# Reading a minibinder interface, side chain by side chain

## The starting design

The starting design was a 94-residue minibinder modelled against the CXXX repeat peptide modification system protein from Eubacteriales, or possibly one domain of it. All structures and binding outcomes here were computed, and none was measured.

Target sequence: MTRELVGTVTKEERNELLILFERKIGIEELSATLENDLLSTDKKEIMQDKMISELGKVKQNMQIWWDKMYKKYNWKSIEGYRWNIDFQTCEIFLTK

Starting binder: MEDLEKLSNEELEKILEKLDPDWLKINIDVAYEFIGEVFDDPAEQERAMDKILRILFIKLLKRIEKGEDDKRYDGMEALTPAERKKEEKEEKNQ

Here is the predicted structure of the unmutated complex.
């Protein structure tokens, strides 16, 4: 896999995305746990509906973050490529 | 692989706290948030929480043991604006 460094973000900007990402992971981990028969069907469905809604909000806020960073930094954007962040270094890479 | 199925929730939590305390806190907080919305009875809530946390703690420890915790960062990528526009024009492939 080839990657190209296209920029960096501040630690504060990185933290904004990291909080969202960690919430996304936490919800996904909990969702997987519900595959066990730990809750009544009613409670499981209510919880799953809320989790789907909250995951949607988190994913939307993550996209808003990427859009905001693009507006600020104007990184290279290429069809067929993705942006990738290194949370430790705050570096942004263009990857295929 | 350790025999994690023999450990209590307290023992599992202590191990996780030493290995990744931030991740432990995130997962507990999220679980509490969602479980708190579906139970009116605090006793039922606590029992459900205990069961869910046990499964979650064992799963997290197994993933750390396998070195797979970094694979949770699938959302660290985003489509570039150019690729996003391409996908929007194609809409859903159905």

The binder lay across two regions. Its helices 2 and 3 met the target's helices, with binder Phe34 among target Ile27, Leu30, Met47, Lys50, Met51 and Glu54. Further along, binder Met76 and Ala78 formed backbone hydrogen bonds with Ile85 and Trp83 of a target strand. Binder Thr80 then led into helix 4, beside the target loop running from Ser77 to Tyr81.

Every edit below was made in the binder, and each mutant was compared with the running best.

## The helical face and the strand

The first mutant, V30W with L56T, was predicted to be strongly deleterious. Val30 had rested on target Gly26 and Ile27, and Leu56 on target Glu29. The mutant could not be placed with confidence, so its contacts were unknown. Tryptophan may have been too bulky for such a close helical approach, but the edits were not separated.

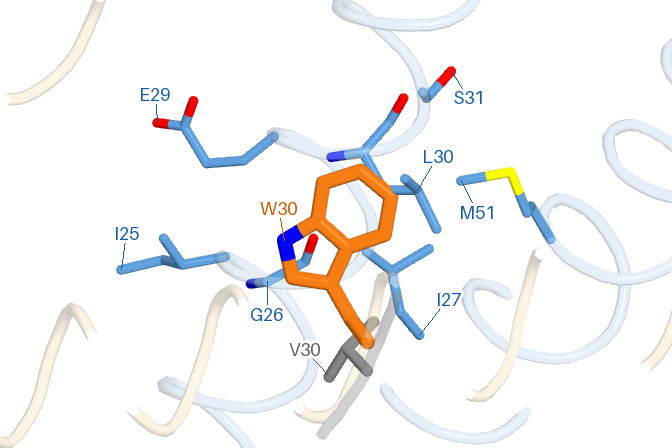
V30W overlaid on the earlier pose near target Gly26, Ile27 and Leu30, with the old side chain gray, the new one orange and target residues blue. The close-ups each come from a single predicted structure, whose polar contacts are dashed; the text counts only contacts that most of the models share.

R63D with E77Q was inferior by the score. In helix 3, a salt bridge from Arg63 to target Glu29 gave way to two neighboring negative charges. On the strand, Gln77 still touched target Asn84 but lost the glutamate's salt bridge to target Arg82. Charge repulsion was a plausible cost, though either edit could have contributed.

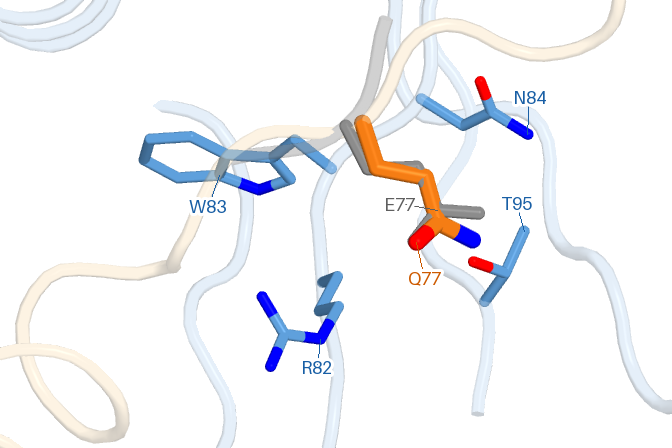
E77Q beside target Arg82, Trp83 and Asn84.

## The turn into helix 4 and the helical pocket

T80S was predicted to be harmful. Serine kept the hydrogen bonds to the backbone of target Ile78 and Tyr81 and added one to target Ser77, but no longer packed against target Tyr81, Arg82 or Trp83. Threonine's methyl group apparently mattered more than an extra polar contact.

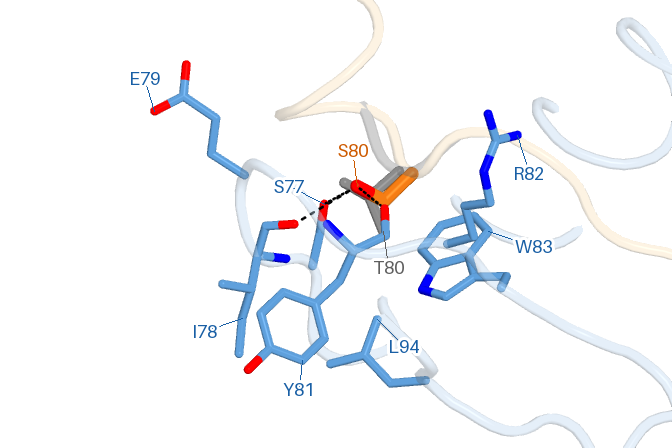
T80S among target Ser77, Ile78, Tyr81, Arg82 and Trp83.

A82S was expected to reduce affinity. At the start of helix 4, Ala82 had touched target Ile78 and Glu79 and made a backbone hydrogen bond to target Ser77. Serine retained only the Glu79 contact, and binder Thr80 also lost part of its hold, suggesting that the turn had shifted.

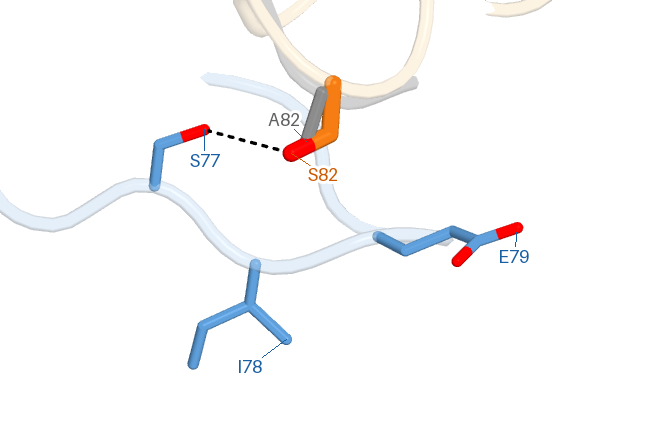
A82S next to target Ser77, Ile78 and Glu79.

Pairing F34V with E83Y was predicted to be deleterious. Valine still reached target Leu30, Met47 and Met51, but not Ile27 or Glu54, and may have underfilled the pocket. Tyr83 removed a like-charge pairing with target Glu79 but gave up a hydrogen bond to the backbone of target Gly80. The cost could not be assigned to either edit.

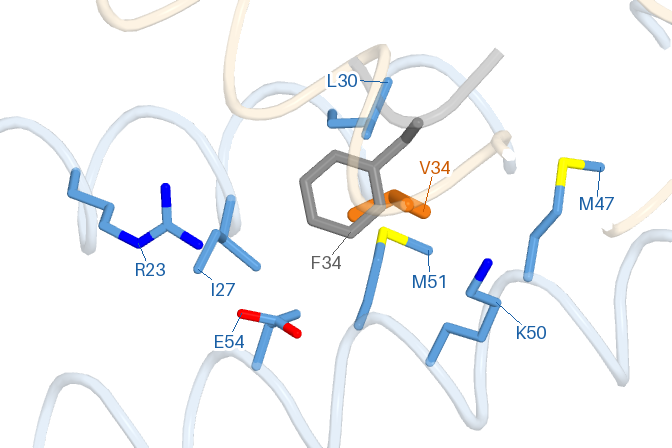
F34V facing target Ile27, Leu30, Met47 and Met51.

## The binder's loops

D74Y was predicted to be neutral, so the starting design remained the running best. Asp74 had no steady partner, whereas tyrosine lay against target Asp86 and hydrogen-bonded to target Gln88. New contacts alone did not guarantee a gain.

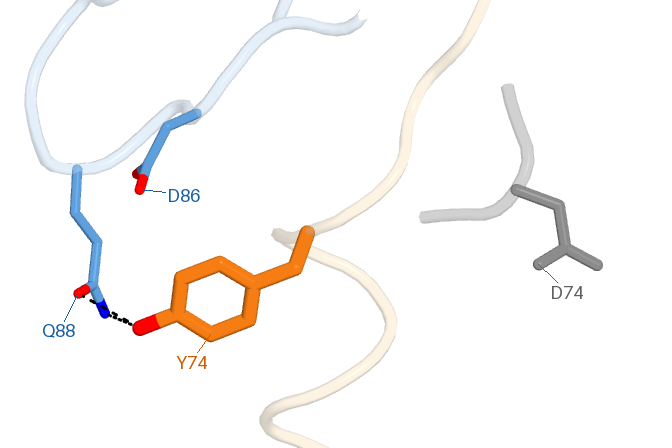
D74Y near target Asp86 and Gln88, with the old binder overlaid on the new pose.

The mutant F39Y was predicted to be harmless, though not helpful. Both rings lay on target Leu39 and Lys43, and the added hydroxyl found no target partner. Elsewhere, binder Lys86 lost its salt bridge to target Glu79 without evident cost.

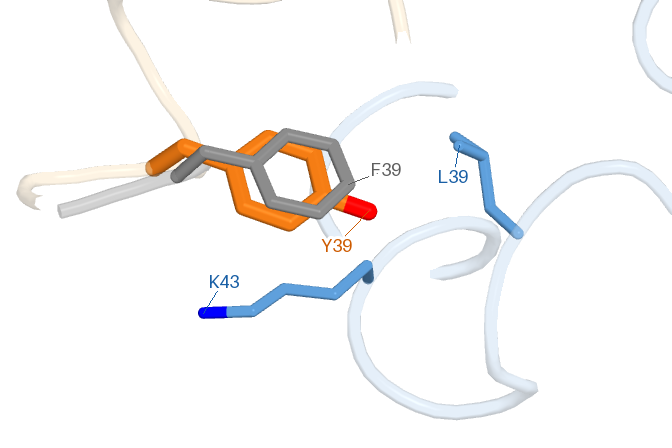
F39Y against target Leu39 and Lys43.

F39W with A82D left the expected affinity about unchanged. The larger ring also reached target Met47, while Asp82 had no steady target contact. The edits may have offset each other, but the contacts did not settle why this mutant held level when A82S had not.

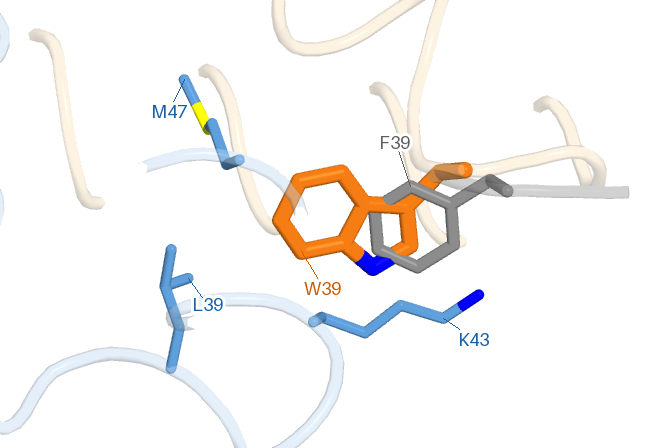
F39W beside target Leu39, Lys43 and Met47.

## Helix 2 and the approach to the strand

I26M with F34W was far inferior by the score. Met26 kept the contact with target Glu22 and added Arg23, while Trp34 touched the same target residues as phenylalanine. These contacts did not account for so large a drop, though the bigger ring may have fitted poorly.

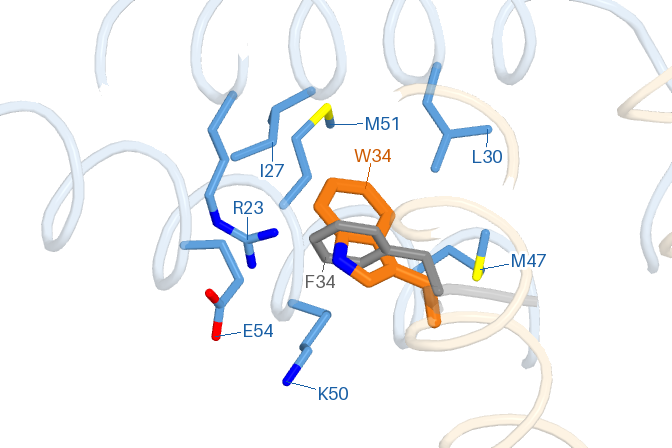
F34W among target Ile27, Leu30, Met47, Lys50, Met51 and Glu54.

Together, A48Q and M76F were predicted to be harmful. Position 48, in helix 3, only grazed the target before and after. Phe76 kept methionine's packing on target Phe21, Ile85 and Phe87 but lost the backbone hydrogen bond to Ile85. A rigid ring may have disturbed the strand pairing, although that edit was not tested alone.

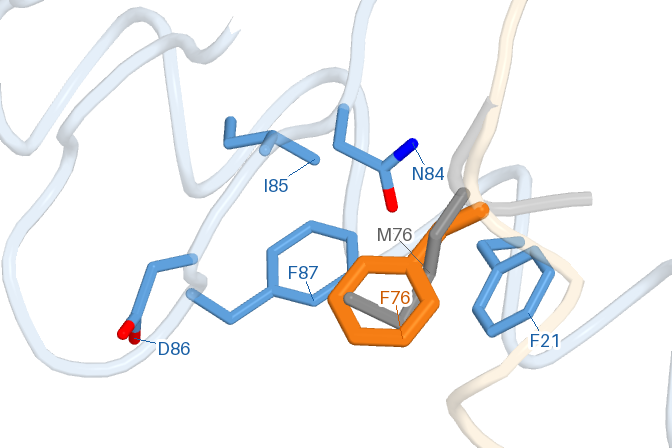
M76F near target Phe21, Ile85 and Phe87.

The combination of I26F, E33L, Y73N and L79I was expected to reduce affinity sharply. Phe26 added a contact with target Ile19, but Leu33 could not keep the salt bridge to target Arg23. Asn73 traded ring packing on target Phe87 for a hydrogen bond to target Gln88, and Ile79 only brushed target Arg82, where leucine had packed. Several losses may have added up.

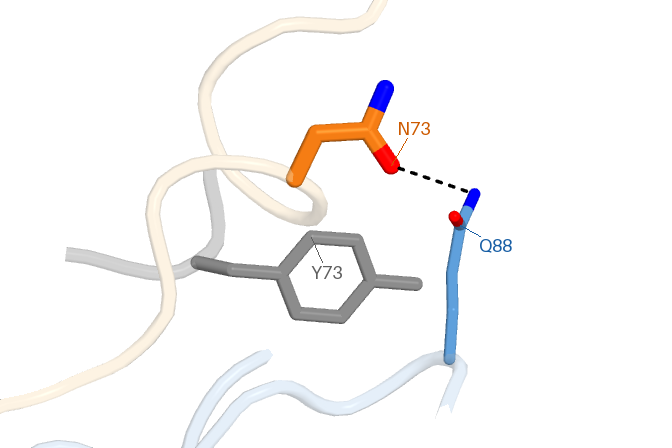
Y73N near target Gln88, with the old binder overlaid on the new pose.

## Surface charges and the helical pocket

A mutant carrying D29E, Y32R, K86R and K89R was predicted to be beneficial and became the running best. Positions 29 and 32 had no steady target contact in either form. In helix 4, Arg86 kept the packing on target Glu79 but not the salt bridge, which Arg89 now made. Arginine's reach may have suited that acidic loop, though no edit could be credited individually.

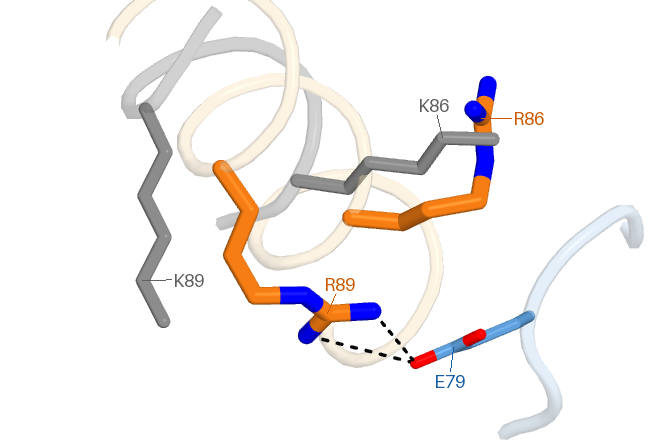
K86R and K89R beside target Glu79.

D40E was neither superior nor inferior by the score and was not kept. Neither acid had a steady target contact at this loop position, so lengthening the side chain probably changed little.

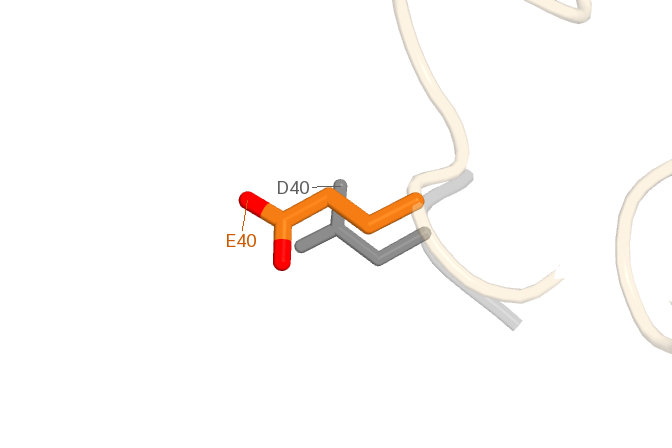
D40E, with no target residue close enough to be drawn.

On its own, F34W was predicted to be strongly deleterious. Tryptophan gained target Leu34 and lost target Glu54. Nearby, binder Val30 left target Gly26, and the backbone hydrogen bond from binder Val38 to target Lys43 disappeared. The larger ring seemed to unsettle helix 2, and it could have accounted for the earlier drop alongside I26M.

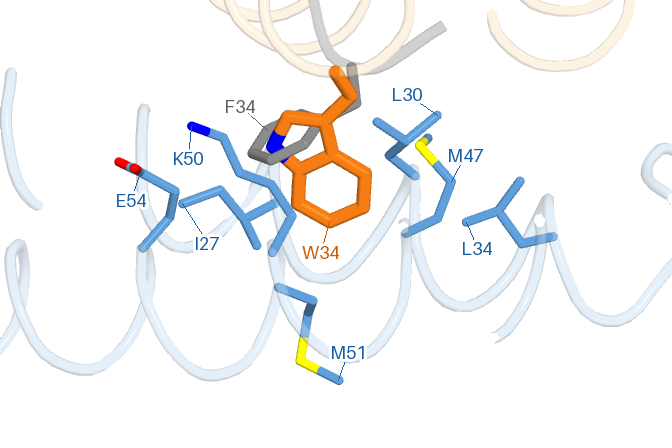
F34W among target Ile27, Leu30, Leu34, Met47, Lys50 and Met51.

## The strand and the helical face

M76V was expected to enhance affinity and was carried forward. In the running best, methionine had also reached target Leu17 and Met62. Valine gave those up but kept the packing on target Phe21, Ile85 and Phe87 and the backbone hydrogen bonds to target Asn84 and Ile85. Compact, beta-branched residues favor extended backbones, so valine may have supported the pairing that the Phe76 mutant had lost.

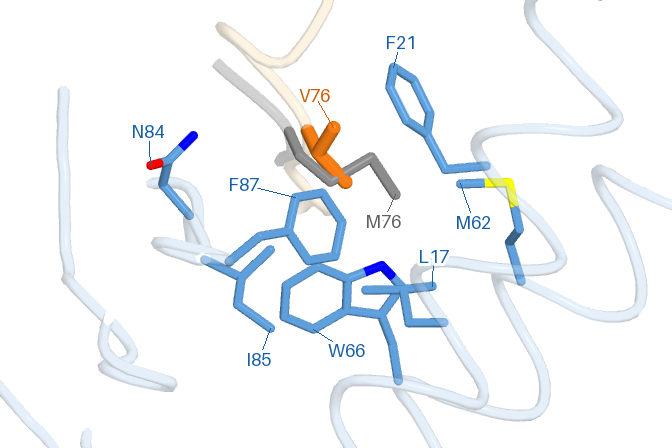
M76V against target Phe21, Asn84, Ile85 and Phe87.

K25R with E77G proved superior by the score and became the running best. Lys25 had lacked a steady partner, whereas arginine formed a salt bridge with target Glu22. Gly77 gave up side-chain contacts with target Arg82 and Asn84, including the salt bridge, but hydrogen-bonded to Arg82 through its backbone. That bridge was evidently dispensable here, although the gain could have come from either edit.

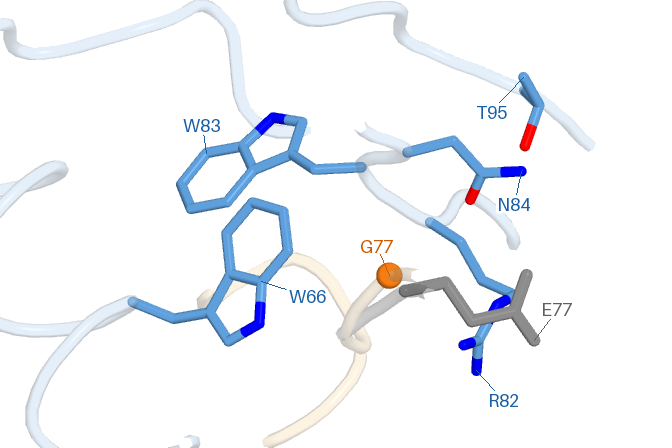
E77G alongside target Arg82, Trp83 and Asn84.

I35Y with G77T was predicted to be harmful. Tyr35 extended isoleucine's contact with target Met47 to target Leu30 and Leu39, and hydrogen-bonded to target Thr33. Thr77 hydrogen-bonded to target Arg82 and packed along the strand. However, binder Arg25 lost its bridge to target Glu22, and binder Val38 left Met47, so the added bulk may have shifted helix 2.

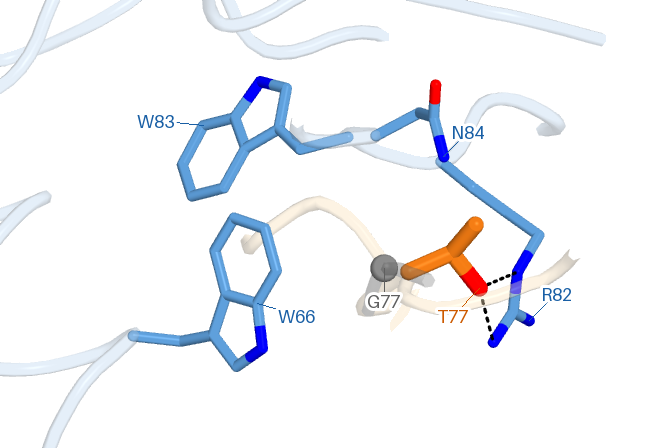
G77T beside target Arg82, Trp83 and Asn84.

The mutant with I26V, I55M, K59R and R86Q was expected to reduce affinity. Val26 and Gln86 kept their contacts with target Glu22 and Glu79, though Gln86 carried no charge. Met55 added target Asn36. Arg59 kept the bridge to target Glu29 but replaced a hydrogen bond to target Thr33 with packing. Binder Arg25 again lost its salt bridge, a possible contributor, but no single cause stood out.

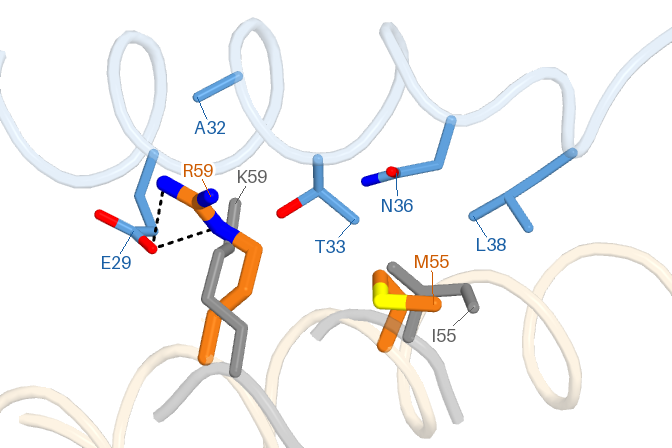
K59R and I55M near target Glu29, Ala32, Thr33, Asn36 and Leu38.

## The assembled interface

The overall best carried K25R, D29E, Y32R, M76V, E77G, K86R and K89R. It was far superior to the starting design by the score, and its interface was predicted with confidence.

Final binder: MEDLEKLSNEELEKILEKLDPDWLRINIEVAREFIGEVFDDPAEQERAMDKILRILFIKLLKRIEKGEDDKRYDGVGALTPAERKREEREEKNQ

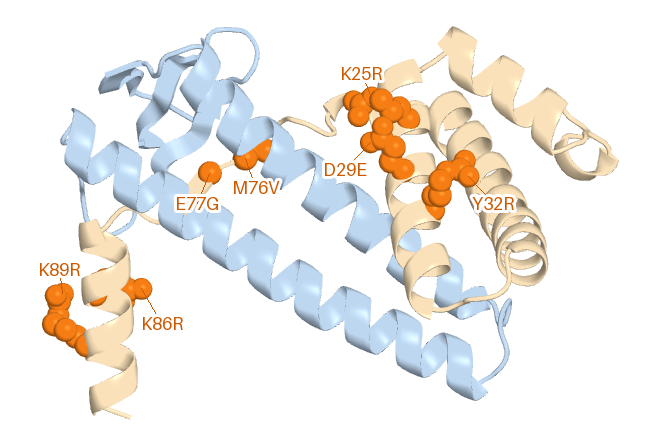
The final complex, with the target pale blue, the binder pale orange and side chains that differ from the start as orange spheres.

## What the target asked of a binder

On the helical face, the predictions favored phenylalanine at binder position 34, against target Ile27, Leu30, Met47 and Met51, flanked by Val30 and Ile35. Along the strand, they favored a compact hydrophobic residue at binder position 76, with backbone pairing to target Ile85 and Trp83 intact. The turn was best served by binder Thr80, with both its hydroxyl and its methyl, followed by Ala82.

The best design also met the target's charges: binder Arg25 faced Glu22, Lys59 and Arg63 faced Glu29, Arg84 faced Asp67, Arg89 faced Glu79, and Glu33 faced Arg23. These pairs, like Gly77, were never tested singly. Binder positions 39, 40 and 74 tolerated the changes tried.

The clearest things to avoid were tryptophan at binder position 34 and serine at 80 or 82. Combined edits also cautioned against bulk at binder positions 30, 35 and 76, and an acid facing target Glu29. Throughout, the predictions favored side chains that fitted their sites over those that merely touched more of the target.